Client: The target is an ArnR1-like winged helix-turn-helix domain-containing protein from Planctomycetaceae: MTDCMTDITAPRRLDDSSRRLLEAYAASTAVLLATNPEHDGRIDRLHDVDGLTDDELPMLHGQLLAAGLIEFDLNDRDGGVYSITSEGKRLLSKTSEAESESDAA

The starting nanobody, numbered sequentially along its chain, is: QVQLVESGGGLVQPGGSLRLSCAASRSIFDFFLVGWYRQAPGKERESVASHTPFGVTLYADSVKGRFTISRDNAKNTVYLQMNSLKPEDTAVYYCTTADYGGDPSSWGQGTQVTVSS

The two are predicted to dock like this:
């Protein structure tokens, strides 16, 4: 019997394009904070993401917003800003930690 | 611990090319952000290029179109191909790994790139 709970109650598995955009936000934020630790982590909407077309970016942003993986903030009025949420980081970190657990190091 | 060793730096004339390598002590590139930073004398360290586990690449605006980051997972090595080099690219280049929390987990020792006529 296949796992009947993966479709509904488990955290949604992101398709490759949504994960790519989420990684782009996480990486852009991480890079910025590494050199500007006082930055608040809010960045301009990403437009040029490797492996994604401009036509699919609006839908992918909507999917990440609806899933609570990124958030949008109107308070910075030079054109809304985005930030990755704790849930977004946790989703990416679960994947990144798989080999660390197997190493038992 | 992951150990990182950079190589490939040197002296080159403007317009020239160099390829930097960053060899990791173990397989990490499917799990960590890996990237290149640089620091010129008297300046703050800045990001140059990054490569995510899922294959997204990021570039600083000043190097877009001239630099290309790539990886070879079988060799646990990340590369930075630097073309059309300019004097302002002169810096020590560092390879790093980081999780998505923003803190680099490891830094290499750095490799000097000097672009001078």
């Amino acid at each position: 019997m296949t796992d009947c709970m993966t479709d509904i109650t488990a955290p949604r598995r992101l398709d490759d394009s949504s994960r790519r955009l989420l990684e782009a936000y996480a990486a852009s934020t991480a890079v910025l904070l590494a050199t500007n630790p006082e930055h608040d982590g809010r960045i301009d909407r990403l437009h040029d993401v490797d492996g994604l077309t401009d036509d699919e970016l609006p839908m992918l942003h909507g999917q990440l917003l609806a899933a609570g993986l990124i958030e949008f903030d109107l308070n910075d009025r030079d054109g809304g800003v985005y930030s990755i949420t704790s849930e977004g980081k946790r989703l990416l970190s679960k994947t990144s930690e798989a080999e660390s657990e197997s190493d038992a190091a | 611990q992951v150990q990182l060793v950079e190589s490939g730096g040197g002296l080159v004339q403007p317009g020239g090319s160099l390829r930097l390598s960053c060899a990791a002590s173990r397989s990490i590139f499917d799990f960590f952000l890996v990237g290149w930073y640089r620091q010129a004398p008297g300046k703050e360290r800045e990001s140059v290029a990054s490569h995510t586990p899922f294959g997204v690449t990021l570039y600083a605006d000043s190097v877009k179109g001239r630099f290309t980051i790539s990886r070879d997972n079988a060799k646990n090595t990340v590369y930075l191909q630097m073309n059309s080099l300019k004097p302002e690219d002169t810096a020590v280049y560092y390879c790093t790994t980081a999780d998505y929390g923003g803190d680099p987990s490891s830094w290499g020792q750095g490799t000097q790139v000097t672009v001078s006529s």

Consultant: All structures and effects here are computed, and none has experimental confirmation.

Client: Is the T52H, P104W variant predicted to bind more strongly or weakly than the starting sequence?

Consultant: Far more weakly, with no reliable binding pose. In the parent, CDR2's Thr52 hydrogen-bonds to target Glu23, and CDR3's Pro104 rests on target Ala34. The larger rings may crowd these spots.

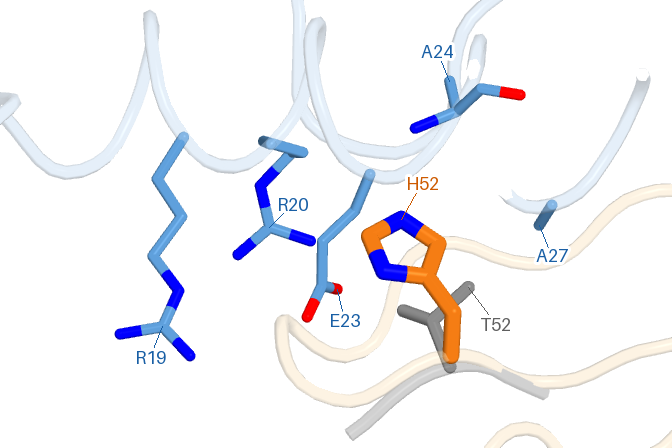
T52H overlaid on the parent pose near target Glu23, with old side chains gray, new ones orange and target residues blue. Only one of the repeated predictions is pictured each time, with dashes for its possible hydrogen bonds; the discussion ignores those that don't recur across predictions.

Client: Do L58K, Y100F and G101D reduce predicted affinity?

Consultant: Yes, sharply, and the placement becomes uncertain. CDR2's Leu58 normally covers target Ala27, Tyr100 hydrogen-bonds to target Glu23, and Gly101 makes no lasting contact. Two added charges and a lost hydroxyl are all possible causes.

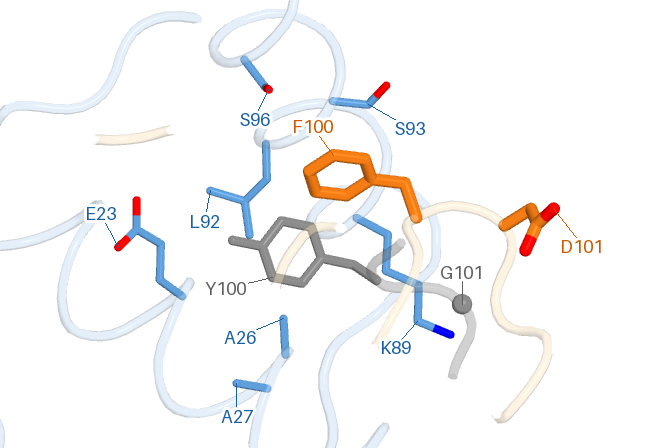
Y100F and G101D with target Glu23, Ala26 and Leu92.

Client: Determine whether modelled binding rises after F54Q, L58F and Y100V.

Consultant: No, it falls steeply, without a dependable pose. The parent's Phe54, in CDR2, lies against target Asp16, Arg19, Arg20 and Glu23. Removing this ring and Tyr100's probably sacrifices packing surface.

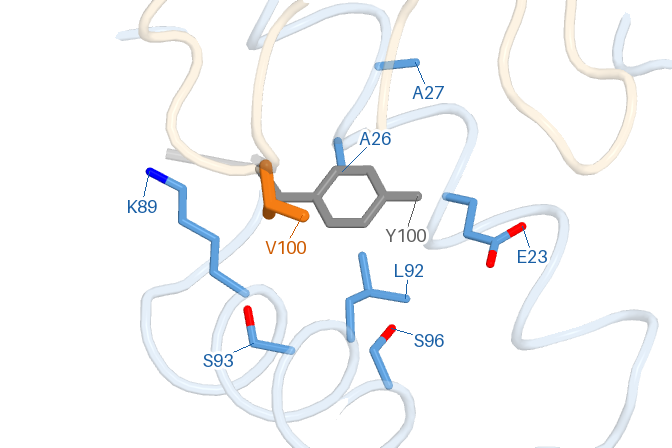
Y100V with target Glu23, Ala27 and Leu92.

Client: With F54S and L58N, would predicted binding suffer?

Consultant: Yes, badly, and no convincing complex forms. Smaller polar side chains presumably cannot replace Phe54 along the target's arginines or Leu58 over its Ala27.

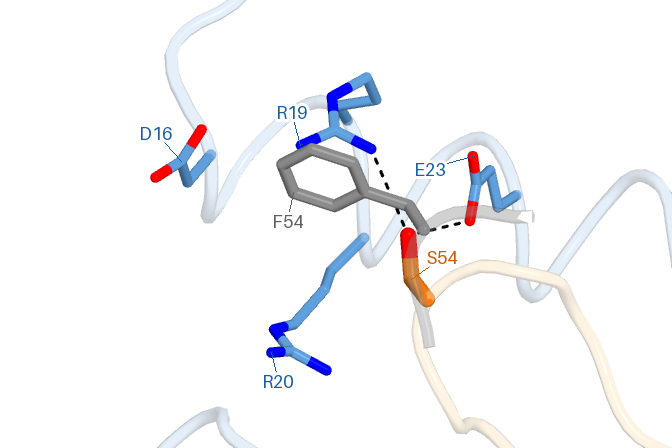
F54S with target Asp16, Arg19, Arg20 and Glu23.

Client: How do T52S, Y100F and G102L affect modelled recognition?

Consultant: It suffers greatly, leaving the pose unresolved. Both binder side chains that hydrogen-bond to target Glu23 change, while leucine replaces a CDR3 glycine that only grazes target Ala30. Their effects cannot be separated.

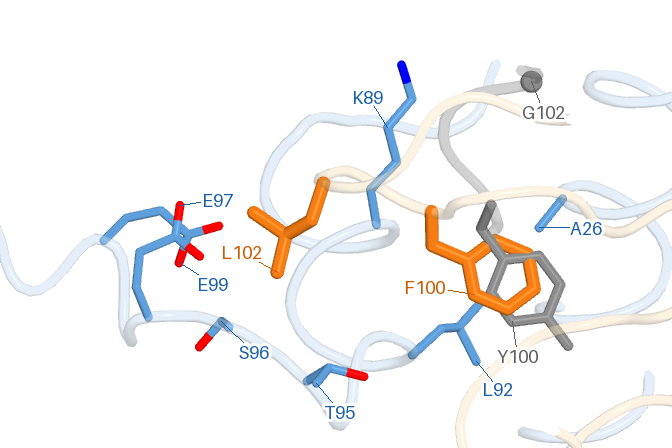
Y100F and G102L with target Ala26, Lys89 and Leu92.

Client: Is the F31N, T52K variant a stronger or weaker binder in the prediction?

Consultant: Much weaker, with no trustworthy placement. CDR1 loses the Phe31 ring that meets target Ser96. Lysine could in principle pair with target Glu23, but may be too long for Thr52's place.

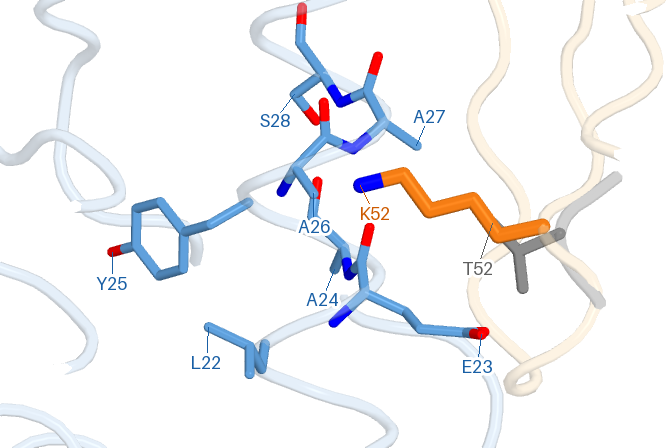
T52K overlaid on the parent pose near target Glu23 and Ala24.

Client: Do L33R and F54L lower the expected affinity?

Consultant: Yes, greatly, and the docking is uncertain. CDR1's Leu33 covers target Ala27, whose methyl group offers arginine no charge partner. That may be the cost, although position 54 also changes.

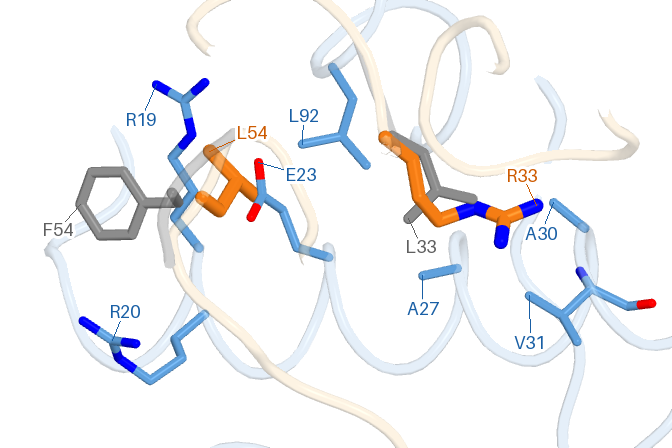
F54L and L33R overlaid on the parent pose near target Arg19, Glu23 and Ala27.

Client: Does predicted binding rise after T52N, F54D and P104I?

Consultant: No, it drops heavily, with no clear pose. Aspartate would bring negative charge near target Asp16 and Glu23, possibly repelling them, while the residues touching target Glu23 and Ala34 are reshaped at 52 and 104.

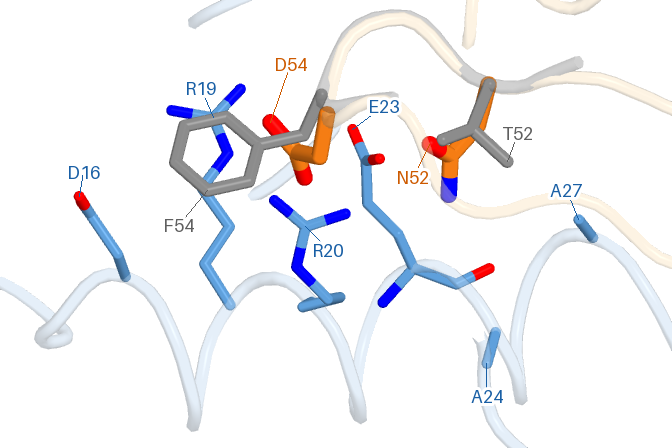
F54D and T52N overlaid on the parent pose near target Asp16, Arg20 and Glu23.

Client: Would P53V and Y100F hurt modelled binding?

Consultant: Yes, and the nanobody shifts. Val53 loses proline's faint contact with target Glu23. Phe100, lacking the hydroxyl, leaves that glutamate for target Lys89 and Leu92. Binder Phe32 gains target Ala26, Ala27 and Ala30, but Thr52 and Leu33 lose their contacts, apparently a poor trade.

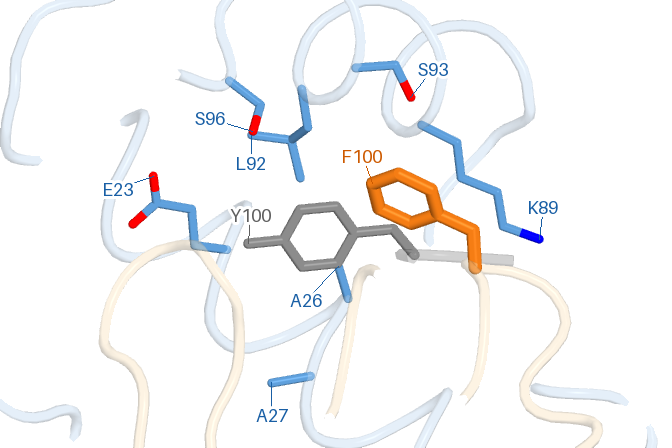
Y100F with target Glu23, Lys89 and Leu92.

Client: What do F54W, T57I and L58I do to predicted recognition?

Consultant: It deteriorates severely, and no pose is credible. Isoleucine cannot make Thr57's side-chain hydrogen bond to target Asp50, in a loop, and the neighbouring CDR2 mutations alter the packing shapes too.

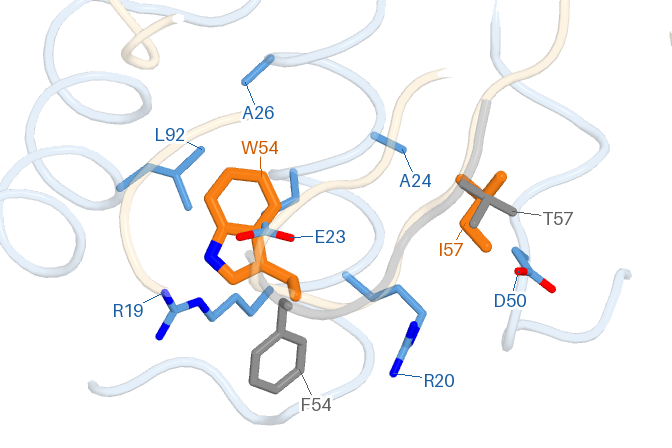
F54W and T57I overlaid on the parent pose near target Arg20, Glu23 and Asp50.

Client: Is the G102L, D103R variant predicted to be stronger or weaker?

Consultant: Stronger, and it becomes the parent sequence. Where glycine only brushed target Ala30, Leu102 nestles against target Ala26, Thr29, Ala30 and Lys89, plausibly burying nonpolar surface. Position 103 has no stable contact before or after, though its charge reversal could matter. The pose shifts, with binder Phe32 settling on target Glu23, Ala26 and Ala27, and Tyr100 leaving Glu23 to hydrogen-bond with target Ser96.

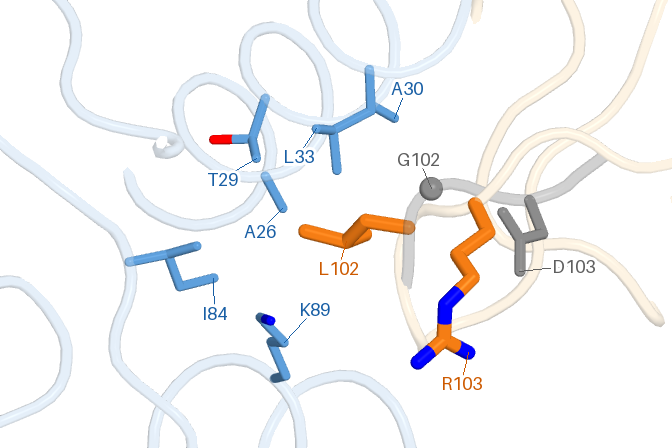
G102L and D103R with target Ala26, Thr29, Ala30 and Lys89.

Client: Do L58T and P104M reduce this parent's predicted affinity?

Consultant: Yes, substantially. Leu58 covers target Ala27 and Ser28, whereas the shorter threonine holds neither. Met104 adds target Ala30 to the Ala34 contact, which apparently does not compensate.

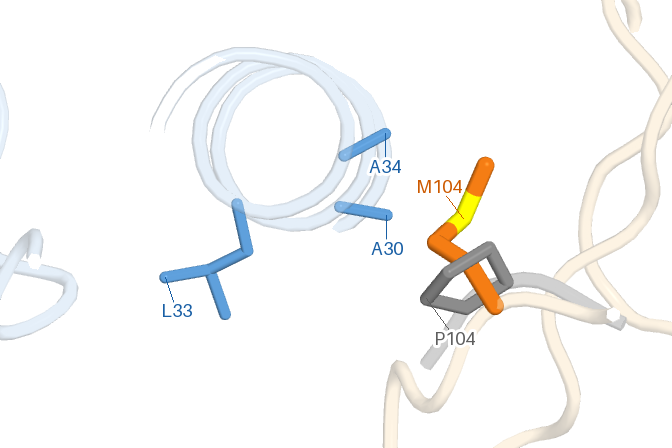
P104M with target Ala30, Leu33 and Ala34.

Client: Determine whether computed binding rises after Y100T and L102Q.

Consultant: No, it falls a long way. Thr100 keeps target Leu92 but loses Ser93 and Ser96, and polar Gln102 scarcely reaches target Ala30. Thinner CDR3 packing is the likely reason.

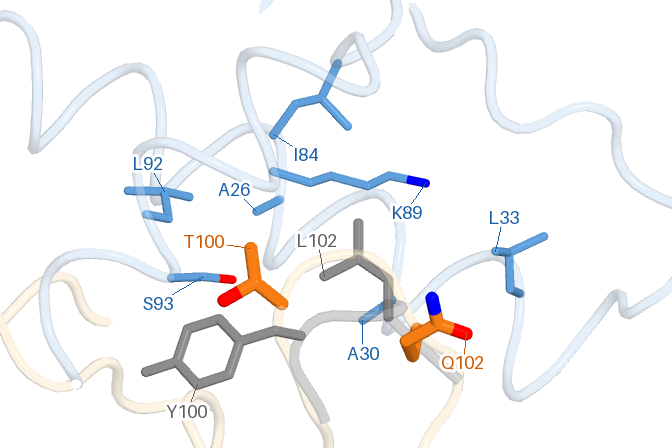
Y100T and L102Q with target Ala30, Lys89 and Leu92.

Client: With F54R, L58I and L102Y, would predicted binding suffer?

Consultant: Yes, severely. Arg54 forms a salt bridge with target Asp16 but sits near the like-charged target Arg19. Ile58 only skims the helix, and Tyr102 loses target Ala26. Binder Phe32 also comes off that helix, so lost packing may outweigh the salt bridge.

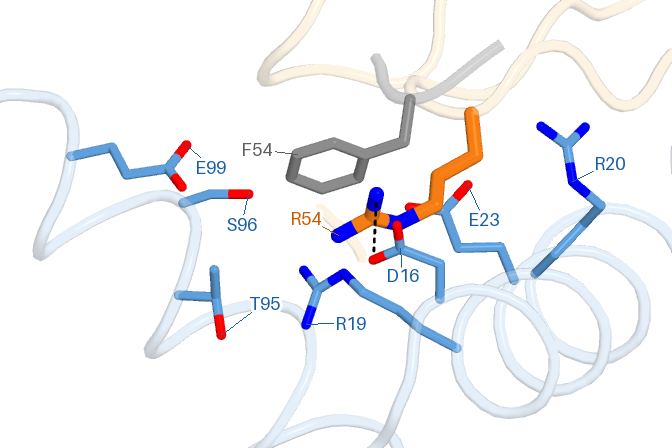
F54R with target Asp16, Arg19 and Glu23.

Client: How do F54E and L102Q affect modelled recognition?

Consultant: It suffers greatly, with no reliable pose. The parent's Phe54 touches target Arg19, Glu23 and Glu99, so glutamate would face two acids. Position 102 again loses its nonpolar side chain.

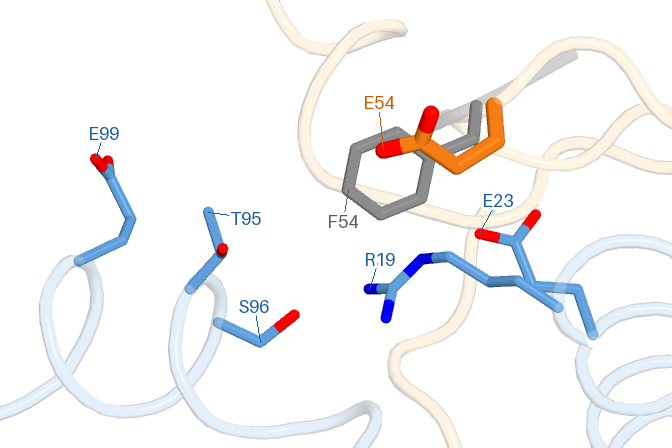
F54E with target Arg19, Glu23 and Glu99.

Client: Is the L33Y, L58S variant expected to be stronger or weaker?

Consultant: Far weaker. Tyr33 extends from target Ala27 to Ala30 and Val31, but Ser58 loses hold of the target, and Tyr100's hydrogen bond disappears. As with threonine, a short polar residue at 58 seems costly.

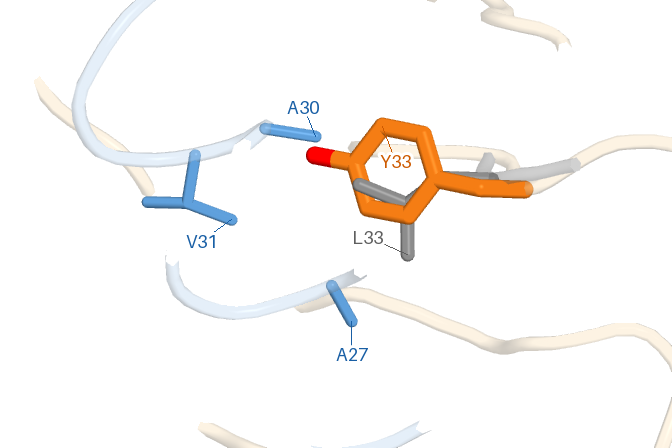
L33Y with target Ala27, Ala30 and Val31.

Client: Do Y100W and L102F reduce predicted affinity?

Consultant: Yes. Trp100 keeps tyrosine's packing without the hydrogen bond to target Ser96. Phe102 reaches further, to target Leu33 and Ile84, while binder Phe32 loses target Glu23 and Leu92. The contacts do not clearly explain the decline.

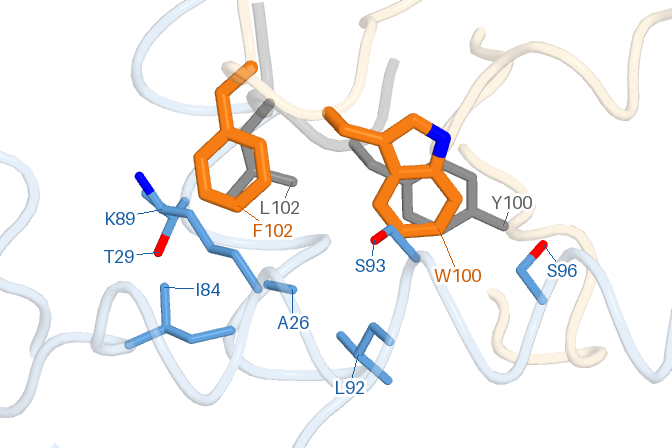
L102F and Y100W with target Ile84, Lys89 and Leu92.

Client: Does modelled binding rise after F29S, F54L and Y100F?

Consultant: Yes, it rises, and these mutations are kept. In CDR1, Phe29 only grazes target Ser96, whereas Ser29 makes a backbone hydrogen bond to it. Leu54 gives up target Glu99 but packs along Arg19, Arg20 and Glu23, with backbone hydrogen bonds to the last two. Phe100 retains target Leu92, Ser93 and Ser96 without the hydroxyl. No single mutation can be credited, and F54L and Y100F both appear in earlier losing variants, so context seems to matter.

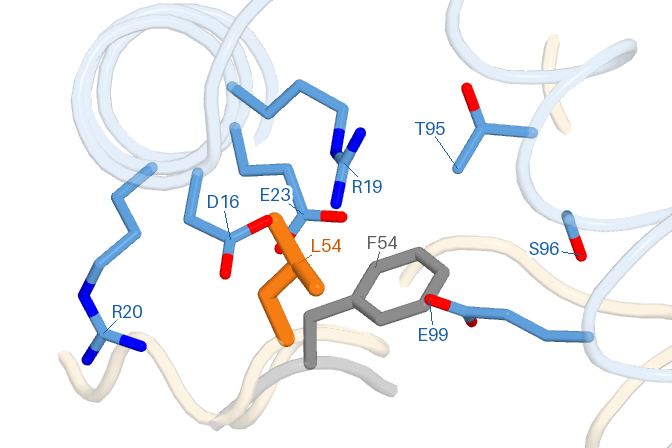
F54L with target Arg19, Arg20 and Glu23.

Client: Which design is best overall?

Consultant: That last variant, carrying F29S, F54L, Y100F, G102L and D103R. It is predicted to bind far better than the starting nanobody, with moderate confidence in its interface: QVQLVESGGGLVQPGGSLRLSCAASRSISDFFLVGWYRQAPGKERESVASHTPLGVTLYADSVKGRFTISRDNAKNTVYLQMNSLKPEDTAVYYCTTADFGLRPSSWGQGTQVTVSS

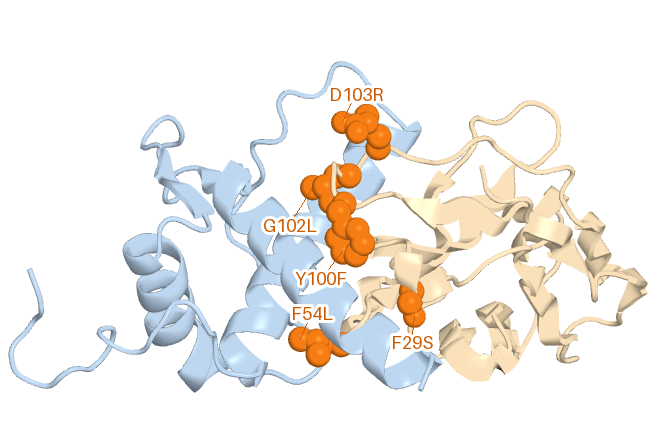
The final complex, with the target pale blue, the binder pale orange and mutated side chains as orange spheres.

Client: What does this target want from a binder?

Consultant: The predictions favor nonpolar cover for its alanine-rich helix face. Binder Phe32, Leu33 and Leu58 gather around target Ala27, Leu102 sits between target Ala26, Ala30 and Lys89, and Pro104 and framework Tyr37 meet target Ala34. They also favor leucine or phenylalanine at 54, along target Arg19 and Glu23, and phenylalanine or tyrosine at 100, against target Leu92. Hydrogen bonds complete the fit, from binder Thr52 to target Glu23, Thr57 to target Asp50, and position 29's backbone to target Ser96.

They disfavor polar or charged residues at 54, 58 and 102, small ones at 100, larger rings at 100 and 102, and replacing Thr52. Every variant combines mutations, so each of these preferences is an inference.